Designing a minibinder against TrkA

The target is TrkA, a protein of the Trk potassium uptake system, from the Bacteroidota/Chlorobiota group; the sequence here may cover just one domain. The site combines arginine-rich helices with neighboring strands and loops that offer hydrophobic patches.

Target sequence: MGVSHYREHTLNVIIAGGGRVGRETATLMTAYGHRVTIIEQDPRITRVHSGRREDVTFVQGDATEAETLTSVNIREADVFLALTDDETTNVAICQQAANFAPDTRCVARSHRPPAATGNPDGVEAFVFPERAGARVAVGRVFGAPVQPITDLSTRFELVEIEAKPGAPAVGRSLEELDLPTKATVITDLGTEDLADGDMVIEAGRQYMIATRPDAVDDLKELFWE

Starting binder, 83 residues: NDKEKLELLKEFFELALKEAEIAAEAKDKELWAKAIVSAEDLMLQVAQMAEKGNKEAEKLLKKNQKEYEKVSKESLKTLRRPN

All structures and outcomes here are computed, by predicting each complex and evaluating its interface, and none is measured.

The binder's second helix runs across the site, meeting target Arg20, Arg23, Thr27 and Val48. Its first helix lies against target Phe156 and Ala183, and its third reaches the loop around target Arg52. Each mutant is made from the working design, the best binder so far, and compared with it.

1. What does an extra methyl group do in p.Val37Ile, where the binder's second-helix valine rests against target Arg20, Arg23 and Glu24? It is predicted to impair binding. The mutant cannot be placed reliably on the target, perhaps because there is little spare room among those long side chains.

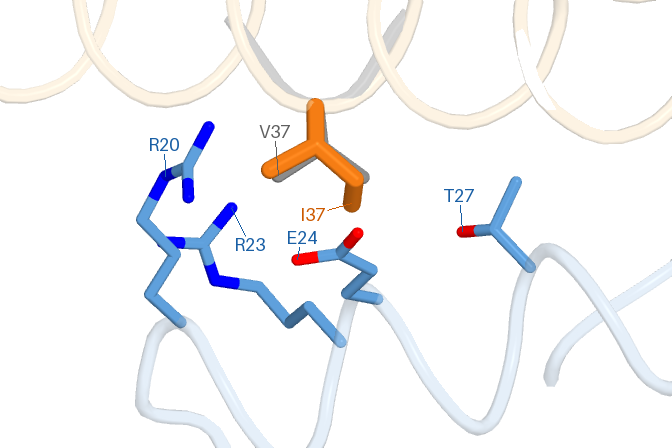
The p.Val37Ile mutation, with the old side chain gray, the new one orange, and target Arg20, Arg23, Glu24 and Thr27 blue. In every panel, a dashed line is a polar contact in that particular model; the text follows the consensus of the predictions, so the two can differ.

2. Would polar glutamine, through p.Val37Gln, suit those same charged neighbors? Predicted binding is reduced, with no dependable pose. Both replacements are larger than valine, which suggests that size matters here more than polarity.

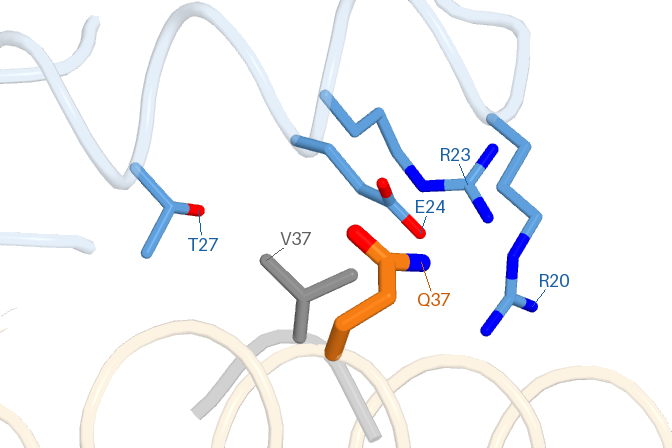
The p.Val37Gln mutation beside target Arg20, Arg23, Glu24 and Thr27.

3. One turn along, binder Asp41 forms salt bridges with target Arg20 and Arg23 and touches Met208; how does p.Asp41Phe fare? The modelled interface deteriorates. The ring's contacts are uncertain, but it cannot pair with arginine as a carboxylate does, which is the likely cost.

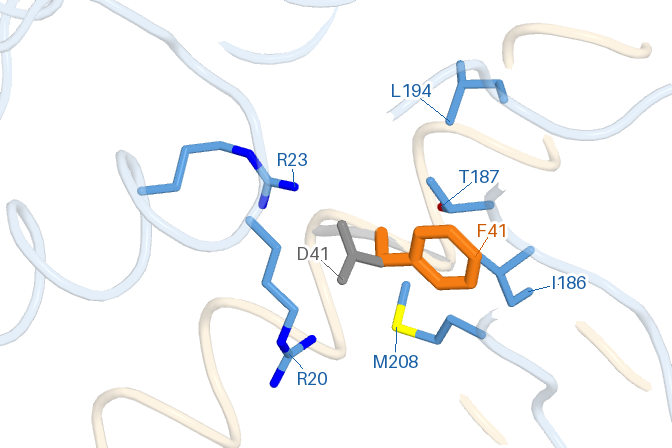
The p.Asp41Phe mutant laid onto the earlier pose, near target Arg20, Arg23 and Met208.

4. In the binder's first helix, Leu8 lies against target Lys182 and Ala183, so what follows from p.Leu8Tyr? The mutation is predicted to be damaging. No trustworthy arrangement emerges; a rigid ring with a polar tip may fit this spot less well than leucine.

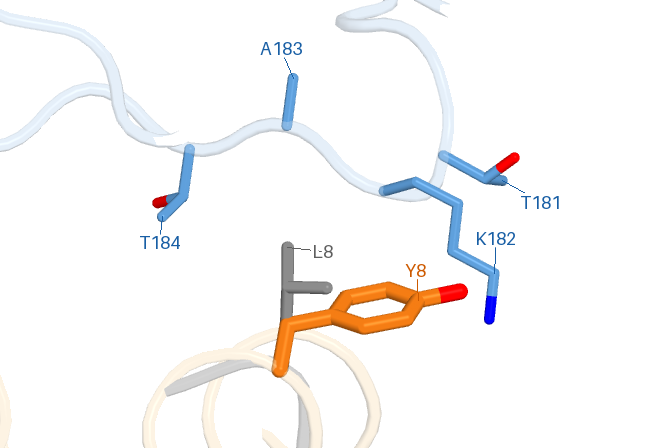
The p.Leu8Tyr mutant laid onto the earlier pose, near target Lys182 and Ala183.

5. What happens when p.Leu79Lys puts a charge where the binder's third helix touches target Ala31? Predicted binding is reduced. The binder's placement becomes uncertain, plausibly because alanine offers nothing to compensate a charge drawn out of water.

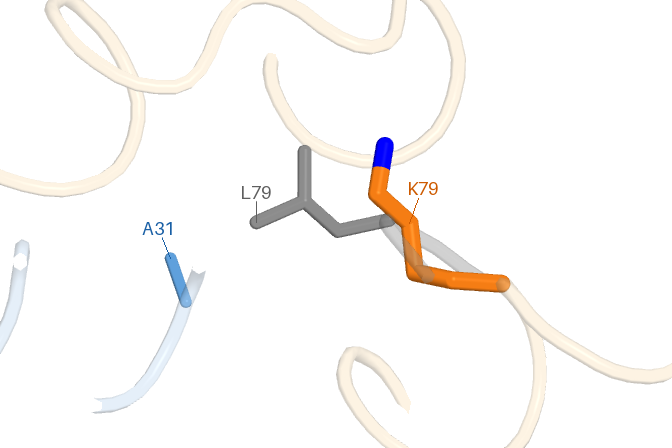
The p.Leu79Lys mutant laid onto the earlier pose, near target Ala31.

6. Can the broad ring introduced by p.Asp41Trp stand in for the salt bridges to target Arg20 and Arg23? It is predicted to impair binding, so the starting sequence remains the working design. There is no reliable pose to inspect, but the missing negative charge is again a likely cause.

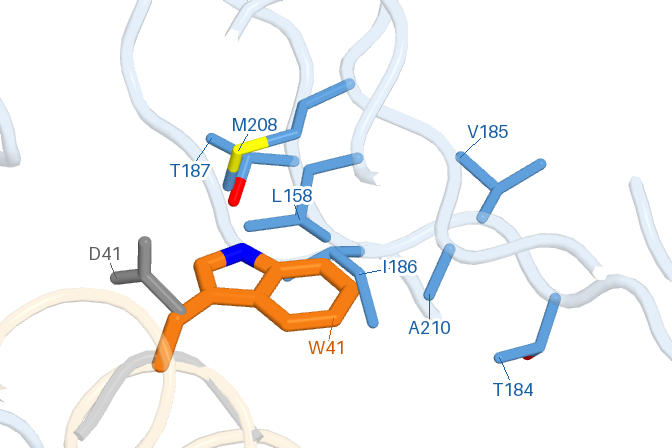
The p.Asp41Trp mutant laid onto the earlier pose, near target Ile186, Thr187 and Met208.

7. Binder Lys34, in the second helix, only grazes target Arg20, Glu24, Ile149 and Thr150; does p.Lys34Arg matter? The modelled interface improves, and this mutant becomes the working design. The arginine itself merely brushes target Arg20 and Glu24, so the contacts do not explain the gain.

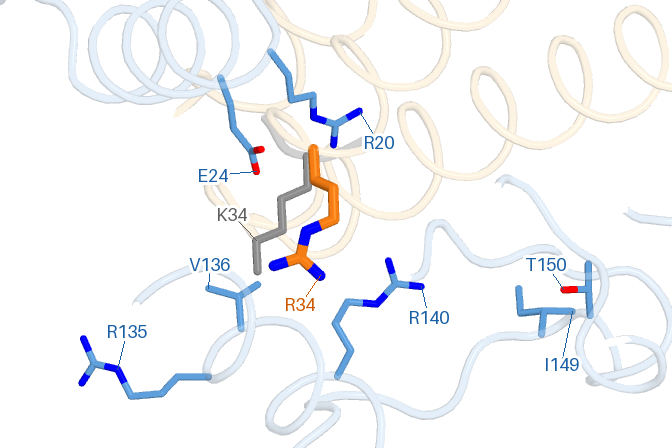
The p.Lys34Arg mutation with target Arg20, Glu24, Ile149 and Thr150.

8. What of p.Glu19Val, which replaces a first-helix glutamate that has no consistent target contact in the working design? It is predicted to be advantageous and is kept. Valine finds no steady partner either, though the backbone of binder Arg34 gains a hydrogen bond to target Arg20. The effect may be indirect.

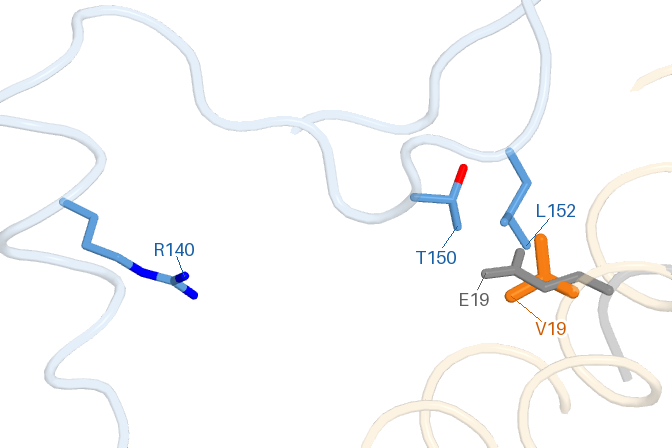
The p.Glu19Val mutation with target Arg140, Thr150 and Leu152.

9. Binder Ala47, in the second helix, scarcely reaches target Val48; what does p.Ala47Leu do? Predicted binding is improved, and the mutation joins the working design. Leucine nestles against target Arg44, Arg47 and Val48, while binder Gln65 gains a hydrogen bond to the backbone of target Arg47. The larger side chain probably fills vacant space, using the arginines' hydrocarbon stems as a packing surface.

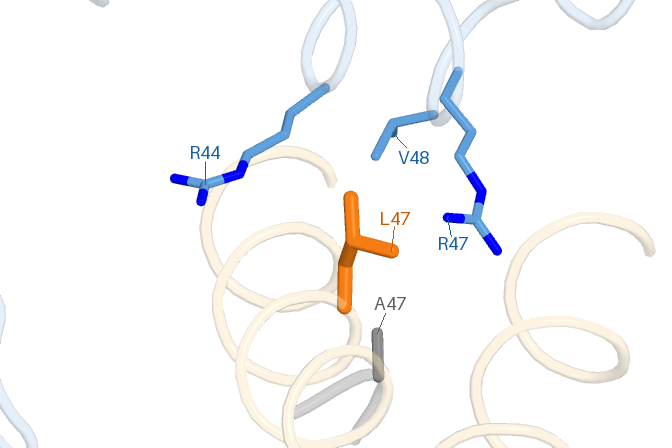
The p.Ala47Leu mutation with target Arg44, Arg47 and Val48.

10. How does a polar ring, from p.Asp41His, compare with the aspartate paired with target Arg20 and Arg23? The modelled interface deteriorates sharply, leaving no credible pose. Histidine is mostly neutral, so like phenylalanine and tryptophan it removes the charge and adds bulk, and either could be responsible.

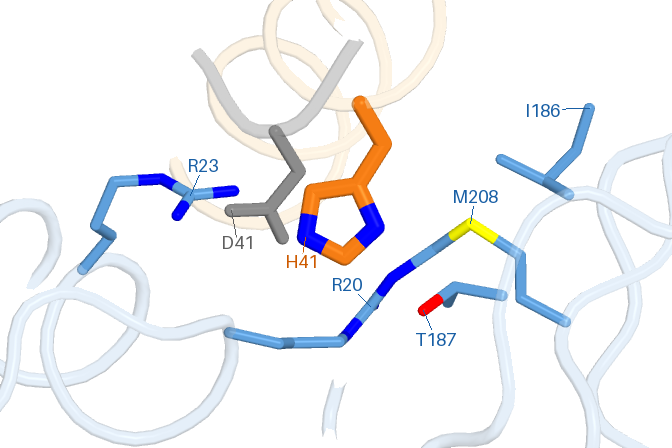
The p.Asp41His mutation with target Arg20, Arg23, Ile186 and Met208.

11. What comes of p.Trp32Ser, where the second-helix tryptophan covers target Thr27 and Ala31? Predicted binding is greatly reduced. Serine makes no lasting contact, the binder shifts, and its Tyr68 loses touch with target Arg52. The large ring probably helps hold the whole binder in position.

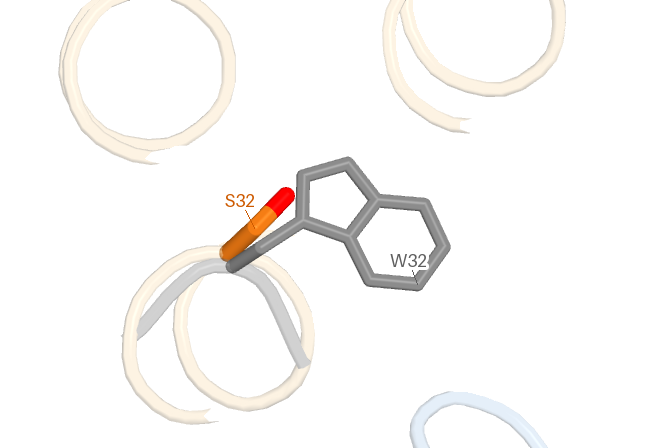
The p.Trp32Ser mutation, with the old binder laid onto the new pose and no target residue near enough to draw.

12. Binder Val19 now skims target Leu152, while binder Glu40 forms salt bridges with target Arg23 and Arg53 and a hydrogen bond with His49. What do p.Val19Glu and p.Glu40His do together? The pair is predicted to be severely damaging, and the complex cannot be modelled with confidence. Lost salt bridges are a plausible cause, but an earlier favorable mutation is also undone, so neither takes the blame alone.

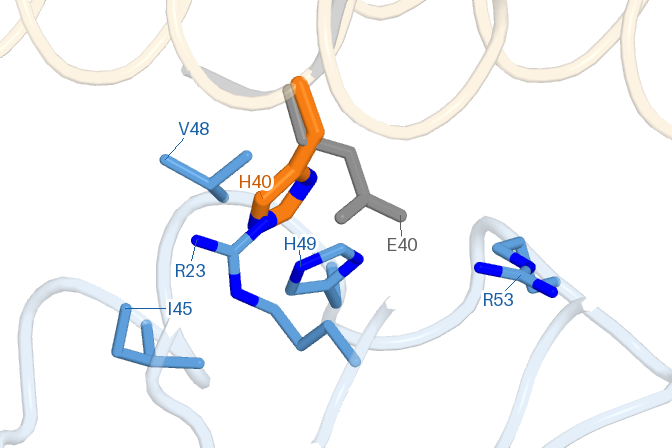
The p.Glu40His mutation laid onto the earlier pose, near target Arg23, His49 and Arg53.

13. In the third helix, binder Gln65 hydrogen-bonds to the backbone of target Arg47 and leans on Arg52; how is p.Gln65Trp received? It is predicted to impair binding. Tryptophan lies against target Arg47, Val48 and Arg52, and the pose shifts, bringing binder Phe12, Leu15 and Leu42 against target Thr184, Ala210 and Leu194, respectively. The added packing apparently does not repay the lost hydrogen bond and altered seating.

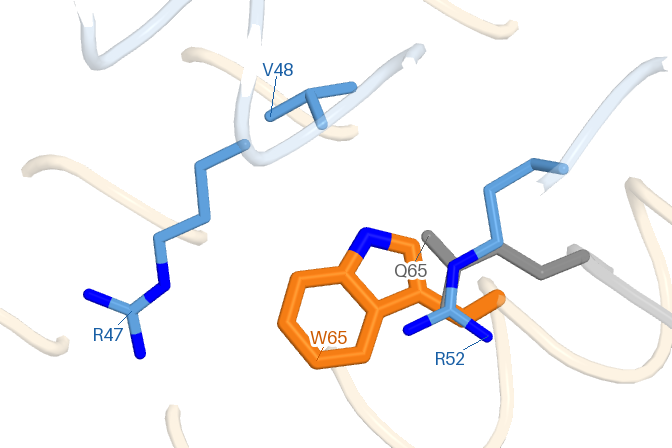
The p.Gln65Trp mutation with target Arg47, Val48 and Arg52.

14. Binder Leu15, in the first helix, meets target Phe156 and Leu158; what difference does p.Leu15Phe make? Predicted binding is essentially unchanged, and the working design keeps leucine. The ring touches target Ser153 and Phe156, binder Glu11 gains a salt bridge to target Arg212, and binder Arg34 reaches target Ile149. This patch seems to accept either hydrophobic shape.

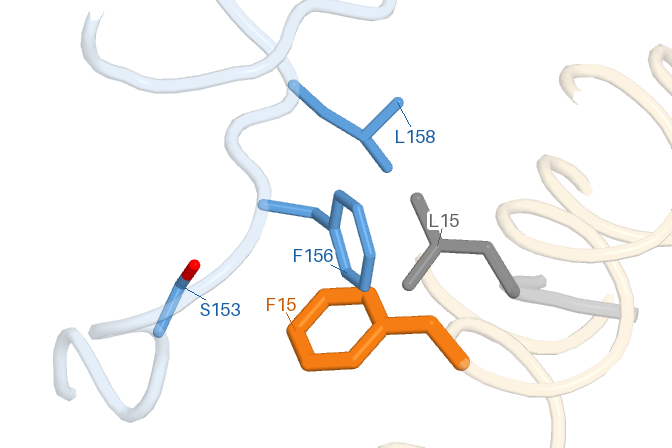
The p.Leu15Phe mutation with target Ser153, Phe156 and Leu158.

15. With binder Glu51 salt-bridged to target Arg44 and binder Leu79 against target Ala31, what results from combining p.Glu51Asp and p.Leu79Ile? The modelled interface improves, and both are carried forward. Aspartate pairs with target Arg47 instead, while isoleucine keeps the alanine contact. Binder Leu8, Phe12 and Asp41 also pick up contacts with target Ala183, Arg212 and Ile186, respectively. The binder may sit more snugly, but the two contributions cannot be separated.

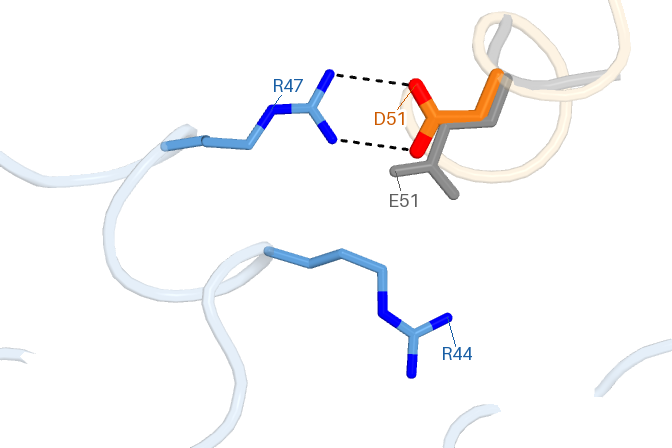
The p.Glu51Asp mutation, with the old binder laid onto the new pose, near target Arg44 and Arg47.

16. What does reversing a charge with p.Glu40Lys do, where the second-helix glutamate pairs with target Arg23 and Arg53 and rests on His49? It is predicted to impair binding drastically. No convincing pose remains, most likely because attraction to the arginines turns into repulsion.

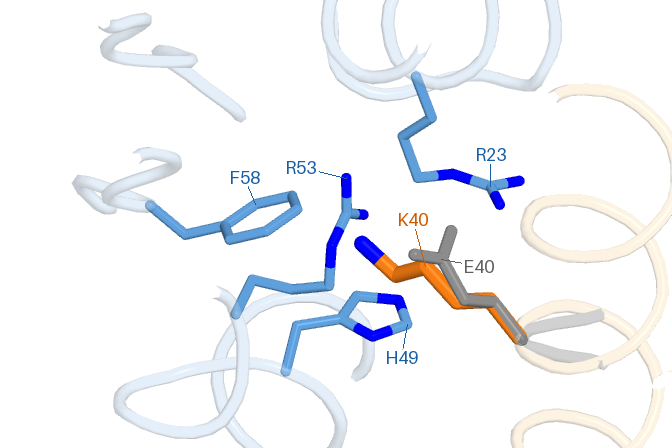
The p.Glu40Lys mutant laid onto the earlier pose, near target Arg23, His49 and Arg53.

The best of the series is mutant 15, which carries p.Glu19Val, p.Lys34Arg, p.Ala47Leu, p.Glu51Asp and p.Leu79Ile. Its interface is confidently modelled, and its predicted binding is much improved over the start.

Final binder: NDKEKLELLKEFFELALKVAEIAAEAKDKELWARAIVSAEDLMLQVLQMADKGNKEAEKLLKKNQKEYEKVSKESLKTIRRPN

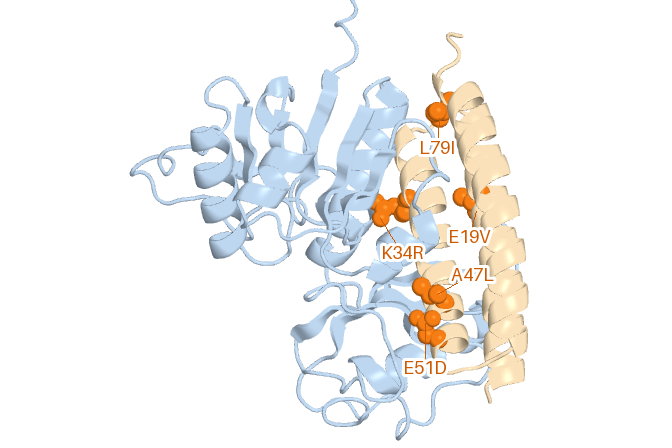
The final complex, with the target pale blue, the binder pale orange and the side chains that differ from the start as orange spheres.

So what does this target want? The predictions favor an interface centered on the binder's second helix, with acidic Glu40 and Asp41 facing target Arg20, Arg23 and Arg53. Around these, they favor hydrophobic binder residues sized to their places: broad Trp32 over target Thr27 and Ala31, compact Val37, and leucine over alanine at 47. On the flanking helices, they support leucine at binder position 8, leucine or phenylalanine at 15, a hydrogen-bonding glutamine at 65 and an aliphatic residue at 79. Binder Val19 and Arg34 are preferred for less evident reasons, although Arg34 pairs with target Glu24 in the final model, and binder Asp51 is supported only alongside Ile79. The predictions argue against a positive charge at binder position 40 or 79, rings at 41, added bulk at 8, 37 or 65, and a small polar residue at 32.